Q: What is the target?

A: A corrinoid methyltransferase, possibly just one domain of it.

Q: Here is the target sequence: MSKKILEQLTEAVSNGNDDLTKELVSQGIEAGLTPTEIINGMSPGAREAGRKFATGEYFLPELMMAGEAMNAGVQILIPYMTGDASPKSIGKVVIGSVEGDVHDIGKNIIAALLRADGFEVIDLGVDVPADTFIEAVKKEQPEILGLGSYMSTTLKGIEDTMDLLVKESLRDKVKVLMGGVAVFPQYVQRIGGDGYAEDADGAIREAKRLIGGE

And the starting 65-residue minibinder: SYSTVVEFVFLFSFAIQAKLLPSPSKTDLRKLKQKVTAEGVVNQETFDKFEEQFREILKKAFGIN

In silico complex, binder last:
Amino acid sequence: MSKKILEQLTEAVSNGNDDLTKELVSQGIEAGLTPTEIINGMSPGAREAGRKFATGEYFLPELMMAGEAMNAGVQILIPYMTGDASPKSIGKVVIGSVEGDVHDIGKNIIAALLRADGFEVIDLGVDVPADTFIEAVKKEQPEILGLGSYMSTTLKGIEDTMDLLVKESLRDKVKVLMGGVAVFPQYVQRIGGDGYAEDADGAIREAKRLIGGE
Amino acid sequence: SYSTVVEFVFLFSFAIQAKLLPSPSKTDLRKLKQKVTAEGVVNQETFDKFEEQFREILKKAFGIN
Repeated sequence: MSKKILEQLTEAVSNGNDDLTKELVSQGIEAGLTPTEIINGMSPGAREAGRKFATGEYFLPELMMAGEAMNAGVQILIPYMTGDASPKSIGKVVIGSVEGDVHDIGKNIIAALLRADGFEVIDLGVDVPADTFIEAVKKEQPEILGLGSYMSTTLKGIEDTMDLLVKESLRDKVKVLMGGVAVFPQYVQRIGGDGYAEDADGAIREAKRLIGGE
Repeated sequence: SYSTVVEFVFLFSFAIQAKLLPSPSKTDLRKLKQKVTAEGVVNQETFDKFEEQFREILKKAFGIN
């Protein structure tokens, strides 16, 4: 039973079937599979979609559909991936994709991995205006504000948020970690960000560094 | 144009998270990300160029000629 669910997950992800992926993830949870086991069932599907793209069997739409299917499954798993909230988390992170930016796959994976490492994560979602980030910083008082920009046209959302943090006298109250495909290290340095995340491992490593962990 | 940039940003985000995929060259992906960010995707020709460059990175990662 559980092995069949994992095999079906692999196929559903590789075919870009997000509805079936969500259903199979839910079935896996009910069957007692851990989030890690379920992710390990989805990962071969993502790899197969990547292979089909490399060989020319898949084009960009098929690869995107596979990524969206895996993202849909990860979203269901996030509540089950939180570690024990007692004891105290190692730090609180507010994260979001900036205004005009609707990319969530990278953010969702980073959020899940941060939670697995013991961070408390408040995920504001996508298309988040600067004033919404500011209100979240005031409310949650996080150690880290994570800002994602995945297009050059949405970098302004990072800049608007940084400007508003200064205007509201909050800039020194939070460490700003920046990421996404459009972001690069010289940009982060230029606008006064505290950290840069190239990928999910980098995001975890930088988050730990910014709160003073090792 | 916007939709096309979104597609490439999605693919780069997916490839960067590709600890779930055979390890594509991080250097090659970083260089391609920088090109897409700097040049933009302004027509079908630039879309096809960046799609093919991304495909070549994945071919290398999967050991496909």

Where is the site?

A: It spans a helical target surface, including F53, L60 and M64, and loops carrying H103, M151 and V181. Every structure here is computed, and the binding verdicts come from those models rather than from measurement.

Q: In binder helix 1, F10 touches target M64, G67, E68 and I105, and F14 touches target A46 and G67. Evaluate F10L with F14I: better, worse or equivalent?

A: Predicted worse, with no reliable placement. This starting pose may need the bulk of one or both rings.

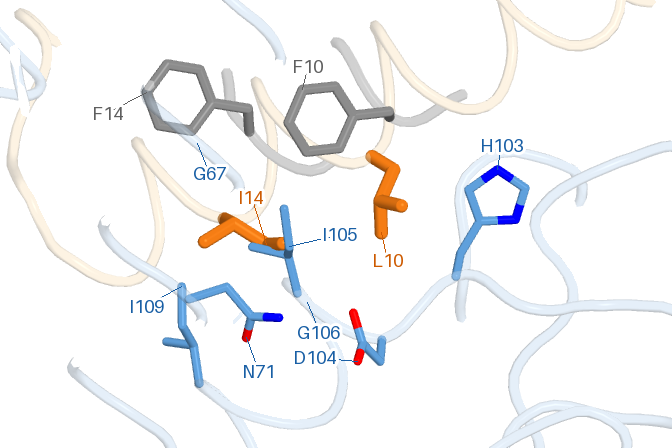
F10L and F14I overlaid on the earlier pose near target G67 and I105, with old side chains gray, new ones orange and target residues blue. Throughout, dashed lines are the polar contacts of just the one model drawn; the text goes by what most predictions agree on, which may be fewer bonds.

Q: Binder V6 contacts target H103 and M151, E7 target M64, I16 target D199, and R55 target F53, A54 and Y58. Do V6P, E7K, I16V and R55K improve affinity?

A: No, predicted affinity is poorer and the pose uncertain. Proline may disturb helix 1, though no substitution is isolated.

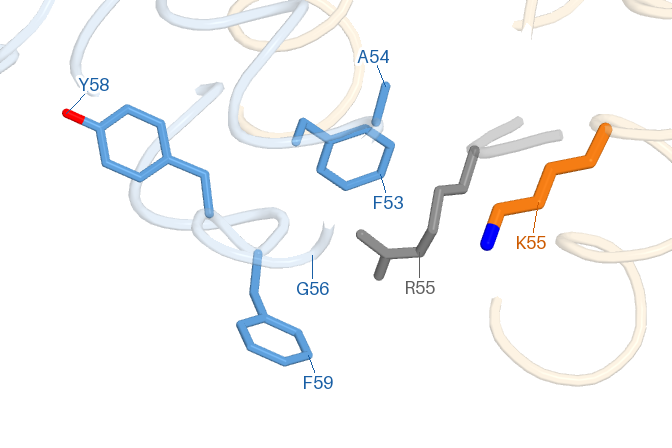
R55K overlaid on the earlier pose near target F53 and Y58.

Q: Binder T4 has no steady partner, F8 grazes target L60, Q17 touches target G106, and K19 pairs with target D201. Tell me what T4E, F8Y, Q17M and K19Q do to affinity.

A: They raise predicted affinity greatly, making this the current lead. The pose shifts: E4 hydrogen-bonds to target T153, Y8 meets target H103 and V181, and M17 reaches target G50 and L63, while Q19 gives up the salt bridge. Binder E7 gains hydrogen bonds to target S152. The combined refit probably explains the gain.

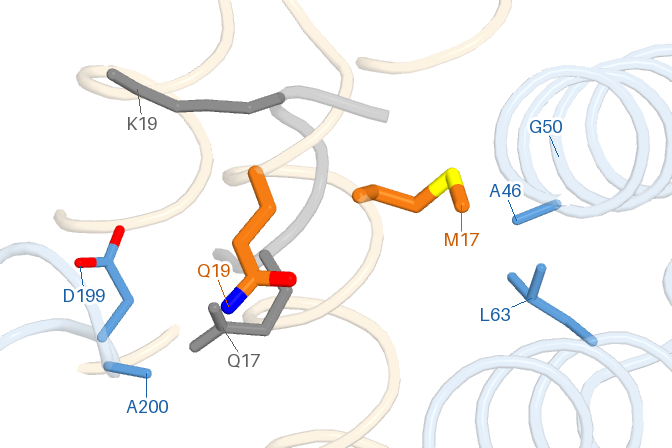
Q17M and K19Q near target G50, L63 and D199, with the old binder overlaid on the new pose.

Q: Binder F10 now rests on target L60, and A18 has no steady contact. Would F10L with A18I hurt the grip?

A: No, the modelled grip improves, and both carry forward. L10 keeps that contact, I18 grazes target E198, and binder T37 gains a hydrogen bond to target A182's backbone. Leucine seems sufficient in this pose, but the credit cannot be divided.

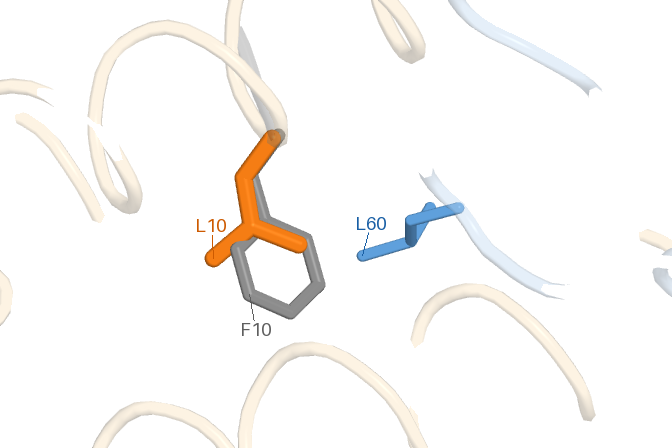
F10L beside target L60.

Q: Binder E4 hydrogen-bonds to target T153, L10 touches target L60, S13 target L63, and helix 2's T37 target S152, A182 and F184. Is binding better or worse after E4F, L10D, S13L and T37N?

A: Far worse in prediction, with no dependable pose. Plausible costs include losing E4's hydrogen bond and placing a charge against a target leucine.

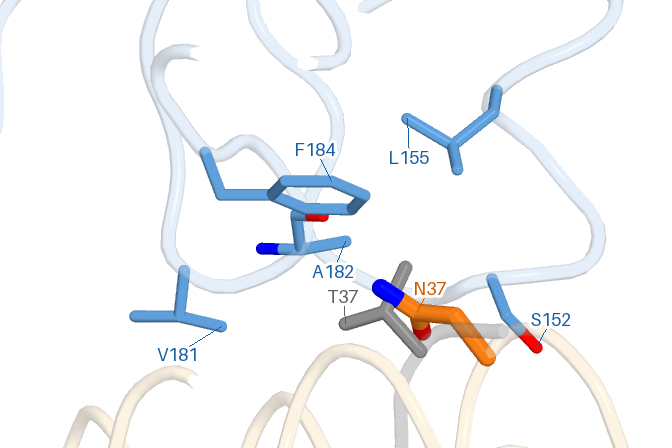
T37N overlaid on the earlier pose near target A182 and F184.

Q: Binder loop residue G40 skims target S152, and helix 3's L58 lies on target G50 and F53. Determine whether binding rises after G40R and L58A.

A: No, predicted binding falls steeply. R40 finds no steady partner, A58 touches target F53 and A54, and binder E4 loses its hydrogen bond. Alanine may underfill the space, or the loop may need glycine's flexibility.

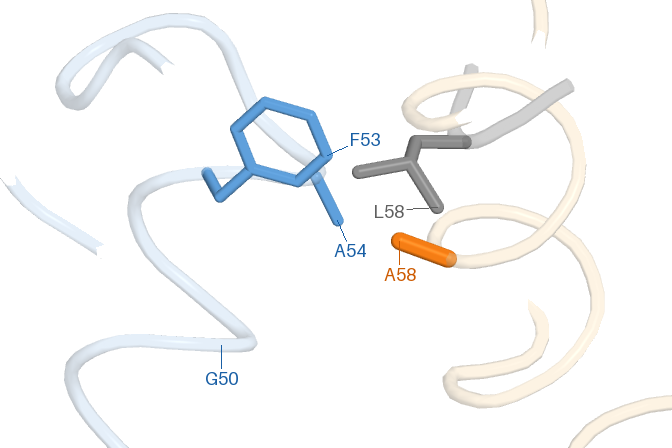
L58A near target G50, F53 and A54.

Q: Binder R30 forms a salt bridge with target E198, and E51 touches target F53 and L60. Evaluate R30K with E51D.

A: A far worse binder in prediction, without a trustworthy pose. Both charges survive, so side-chain reach or shape may matter.

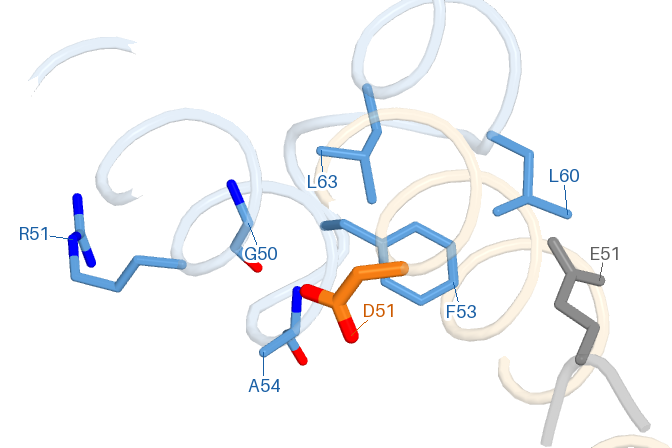
E51D overlaid on the earlier pose near target F53 and L60.

Q: Binder E4 contacts target M151 and T153, while K33 hydrogen-bonds to target Y196 and V183's backbone. Does E4T with K33S beat the current lead?

A: No, computed affinity is poorer. T4 only brushes target M151, S33 bonds to target V181's backbone instead, and binder E7 loses target S152. The shorter side chains probably cannot sustain the same polar network.

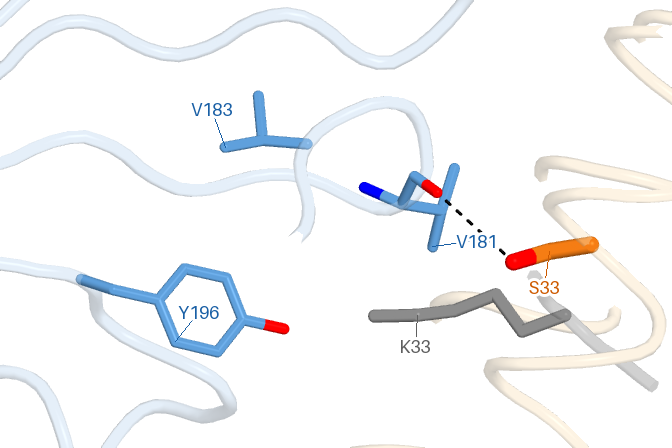
K33S near target V181, V183 and Y196.

Q: Binder E7 hydrogen-bonds to target S152, and L58 covers target G50 and F53. Tell me what E7M with L58F does.

A: It lowers predicted affinity sharply. F58 adds target A54 and L63, but the pose shifts, M7 has no steady partner, and binder E4 loses its hold. Methionine cannot replace glutamate's hydrogen bonds, and the ring may displace the binder.

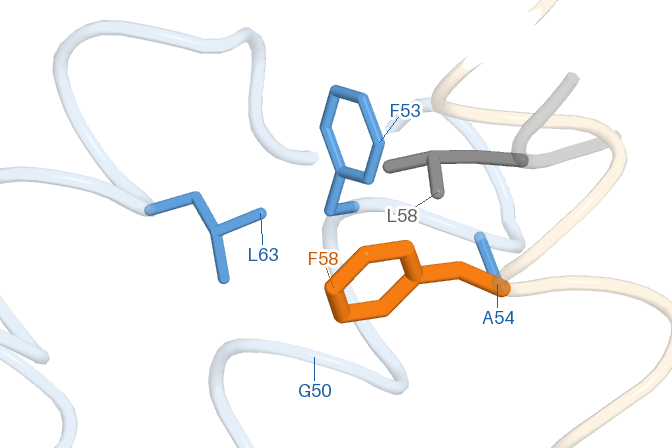
L58F near target G50, F53, A54 and L63.

Q: Binder L10 touches target L60, and F12 lies across target M64, G67 and E68. Would L10V with F12R hurt the grip?

A: Yes, the modelled grip weakens greatly. V10 hardly reaches target L60, while R12 meets target M64 and I105 and pairs with E68. That salt bridge apparently cannot repay the lost nonpolar packing.

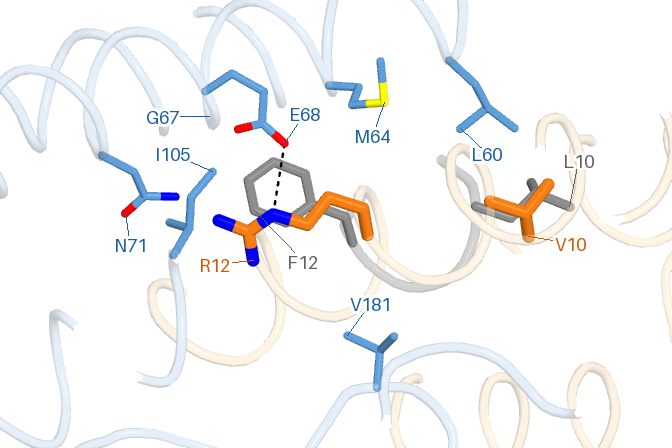
L10V and F12R near target L60, M64 and E68.

Q: In binder helix 1, V9 touches target L60 and M64, and S13 target L63. Is binding better or worse after V9A and S13T?

A: Predicted better, so this becomes the current lead. A9 keeps target L60, while T13 spans target L60, L63 and M64. Threonine's extra methyl probably suits this hydrophobic patch, perhaps using room that alanine frees.

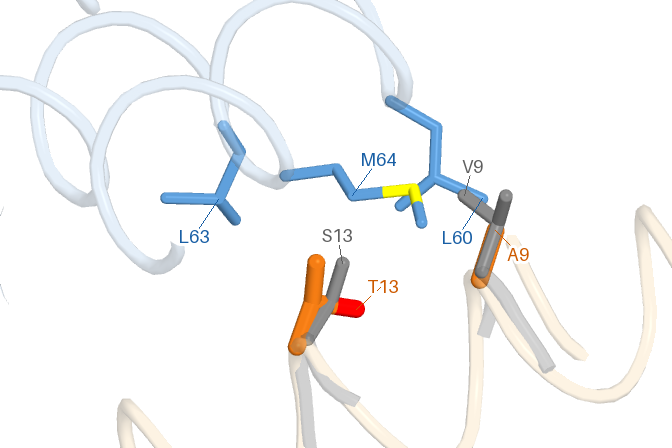
V9A and S13T against target L60, L63 and M64.

Q: Binder L11 touches target V181 and A182, F12 target M64, G67 and E68, I16 target G67 and M70, and R30 target E198. Determine whether binding rises after L11F, F12R, I16L and R30Q.

A: No, predicted binding drops heavily and the pose moves. F11 and Q30 make only glancing contacts, L16 meets target A46 and G67, and R12 again pairs with target E68. Losing the ring at binder position 12 is one suspect among several.

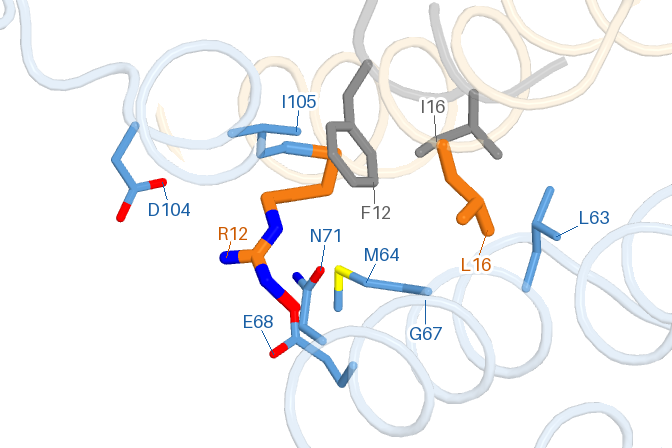
F12R and I16L near target G67, E68 and I105.

Q: Binder E4 contacts target M151 and T153, and M17 target G50. Evaluate E4M with M17L.

A: Far worse, by prediction. M4 keeps target M151 but loses T153, and L17 touches target L63 instead of G50. Glutamate's missing hydrogen bond may matter, as may leucine's branching.

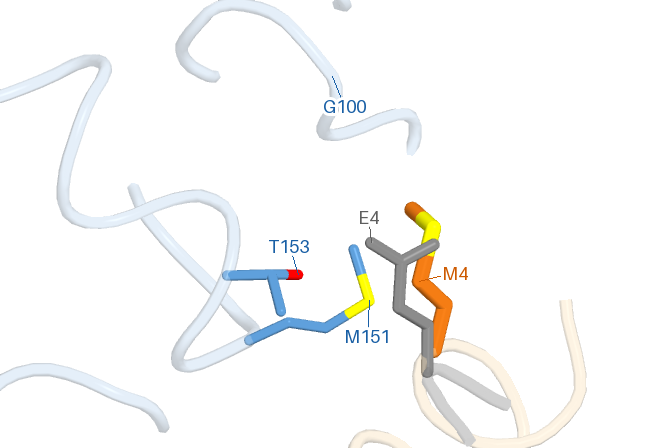
E4M near target M151 and T153.

Q: Binder F12 covers target M64, G67 and E68, and helix 3's F47 touches target L60. Does F12S with F47W improve affinity?

A: No, expected affinity is much poorer. W47 adds target P61 and M64, but S12 merely brushes target N71 and V181. Serine probably leaves bare the shallow surface over the target's glycine.

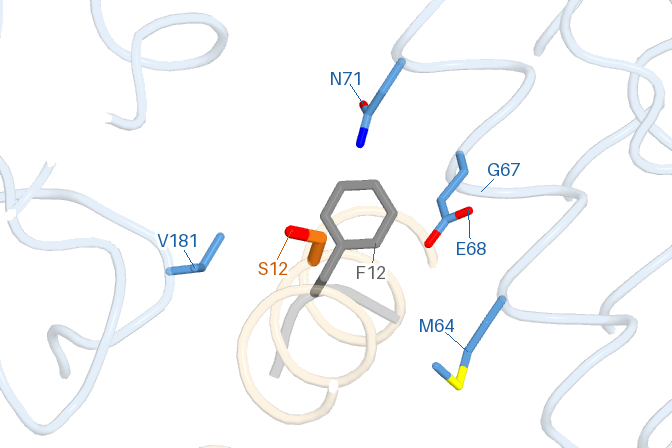
F12S near target M64, G67, N71 and V181.

Q: Binder Y8 sits among target M64, H103, Y150 and V181, and F54 against target F53, L60 and L63. Tell me what Y8W with F54D does.

A: It lowers predicted affinity severely, leaving no credible pose. Aspartate would bury a charge among hydrophobic residues, and tryptophan may crowd its niche.

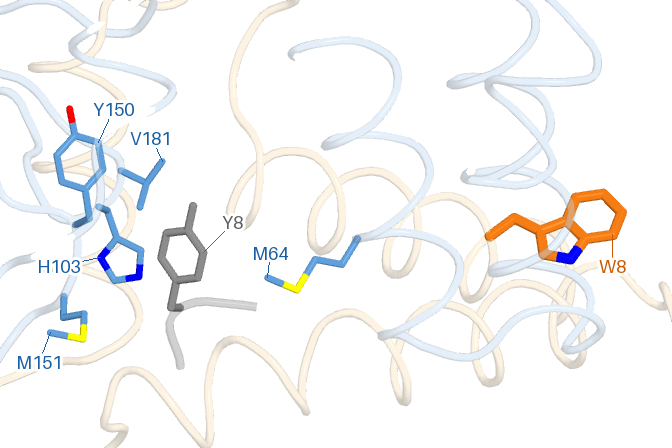
Y8W overlaid on the earlier pose near target H103, Y150 and V181.

Q: Binder E4 contacts target M151 and T153, L11 target V181 and A182, K59 target A54, and F62 target G50 and R51. Would E4Y, L11Y, K59I and F62Y hurt the grip?

A: Yes, predicted binding weakens greatly, and placement is uncertain. Bulky rings at binder positions 4 and 11 may fit poorly, but the cause is unresolved.

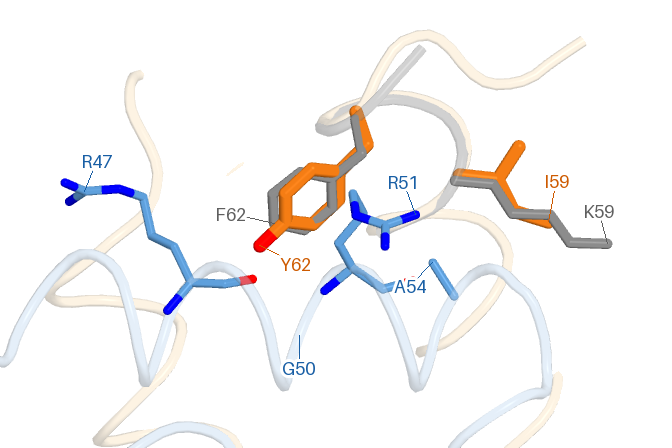
K59I and F62Y overlaid on the earlier pose near target G50, R51 and A54.

Q: Which design is best overall?

A: The one carrying T4E, F8Y, V9A, F10L, S13T, Q17M, A18I and K19Q. Its predicted binding is far better than the start's, with a confidently modelled interface.

Its sequence is: SYSEVVEYALLFTFAIMIQLLPSPSKTDLRKLKQKVTAEGVVNQETFDKFEEQFREILKKAFGIN

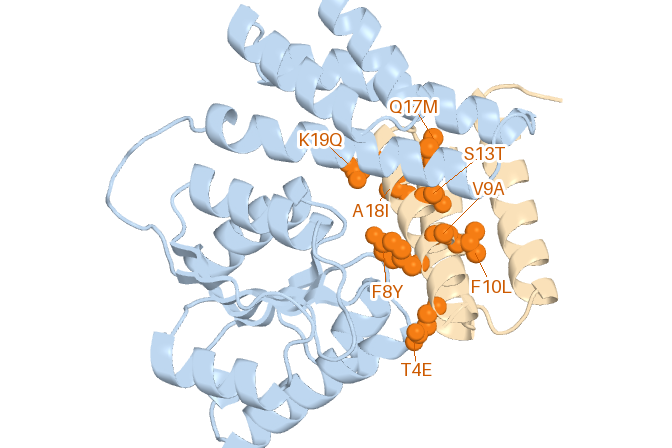
The final complex, with the target pale blue, the binder pale orange and changed side chains as orange spheres.

Q: What does this target want from a binder?

A: The predictions favor nonpolar packing with polar anchors, though the grouped substitutions make individual preferences tentative. Binder A9, L10, T13 and F54 cover the target's L60, L63 and M64 patch, and L58 rests on target G50 and F53. Rings suit binder positions 8 and 12: tyrosine beside target H103 and V181, phenylalanine over target G67.

For anchors, they favor glutamates at binder positions 4 and 7, bonding to target T153 and S152. In binder helix 2, R30 pairs with target E198, while K33 and T37 bond to the backbone of the target loop around A182.

They disfavor shortening those anchors or making them hydrophobic, putting charges against the hydrophobic patch, replacing binder F12 with arginine or serine, and adding bulk merely to gain contacts.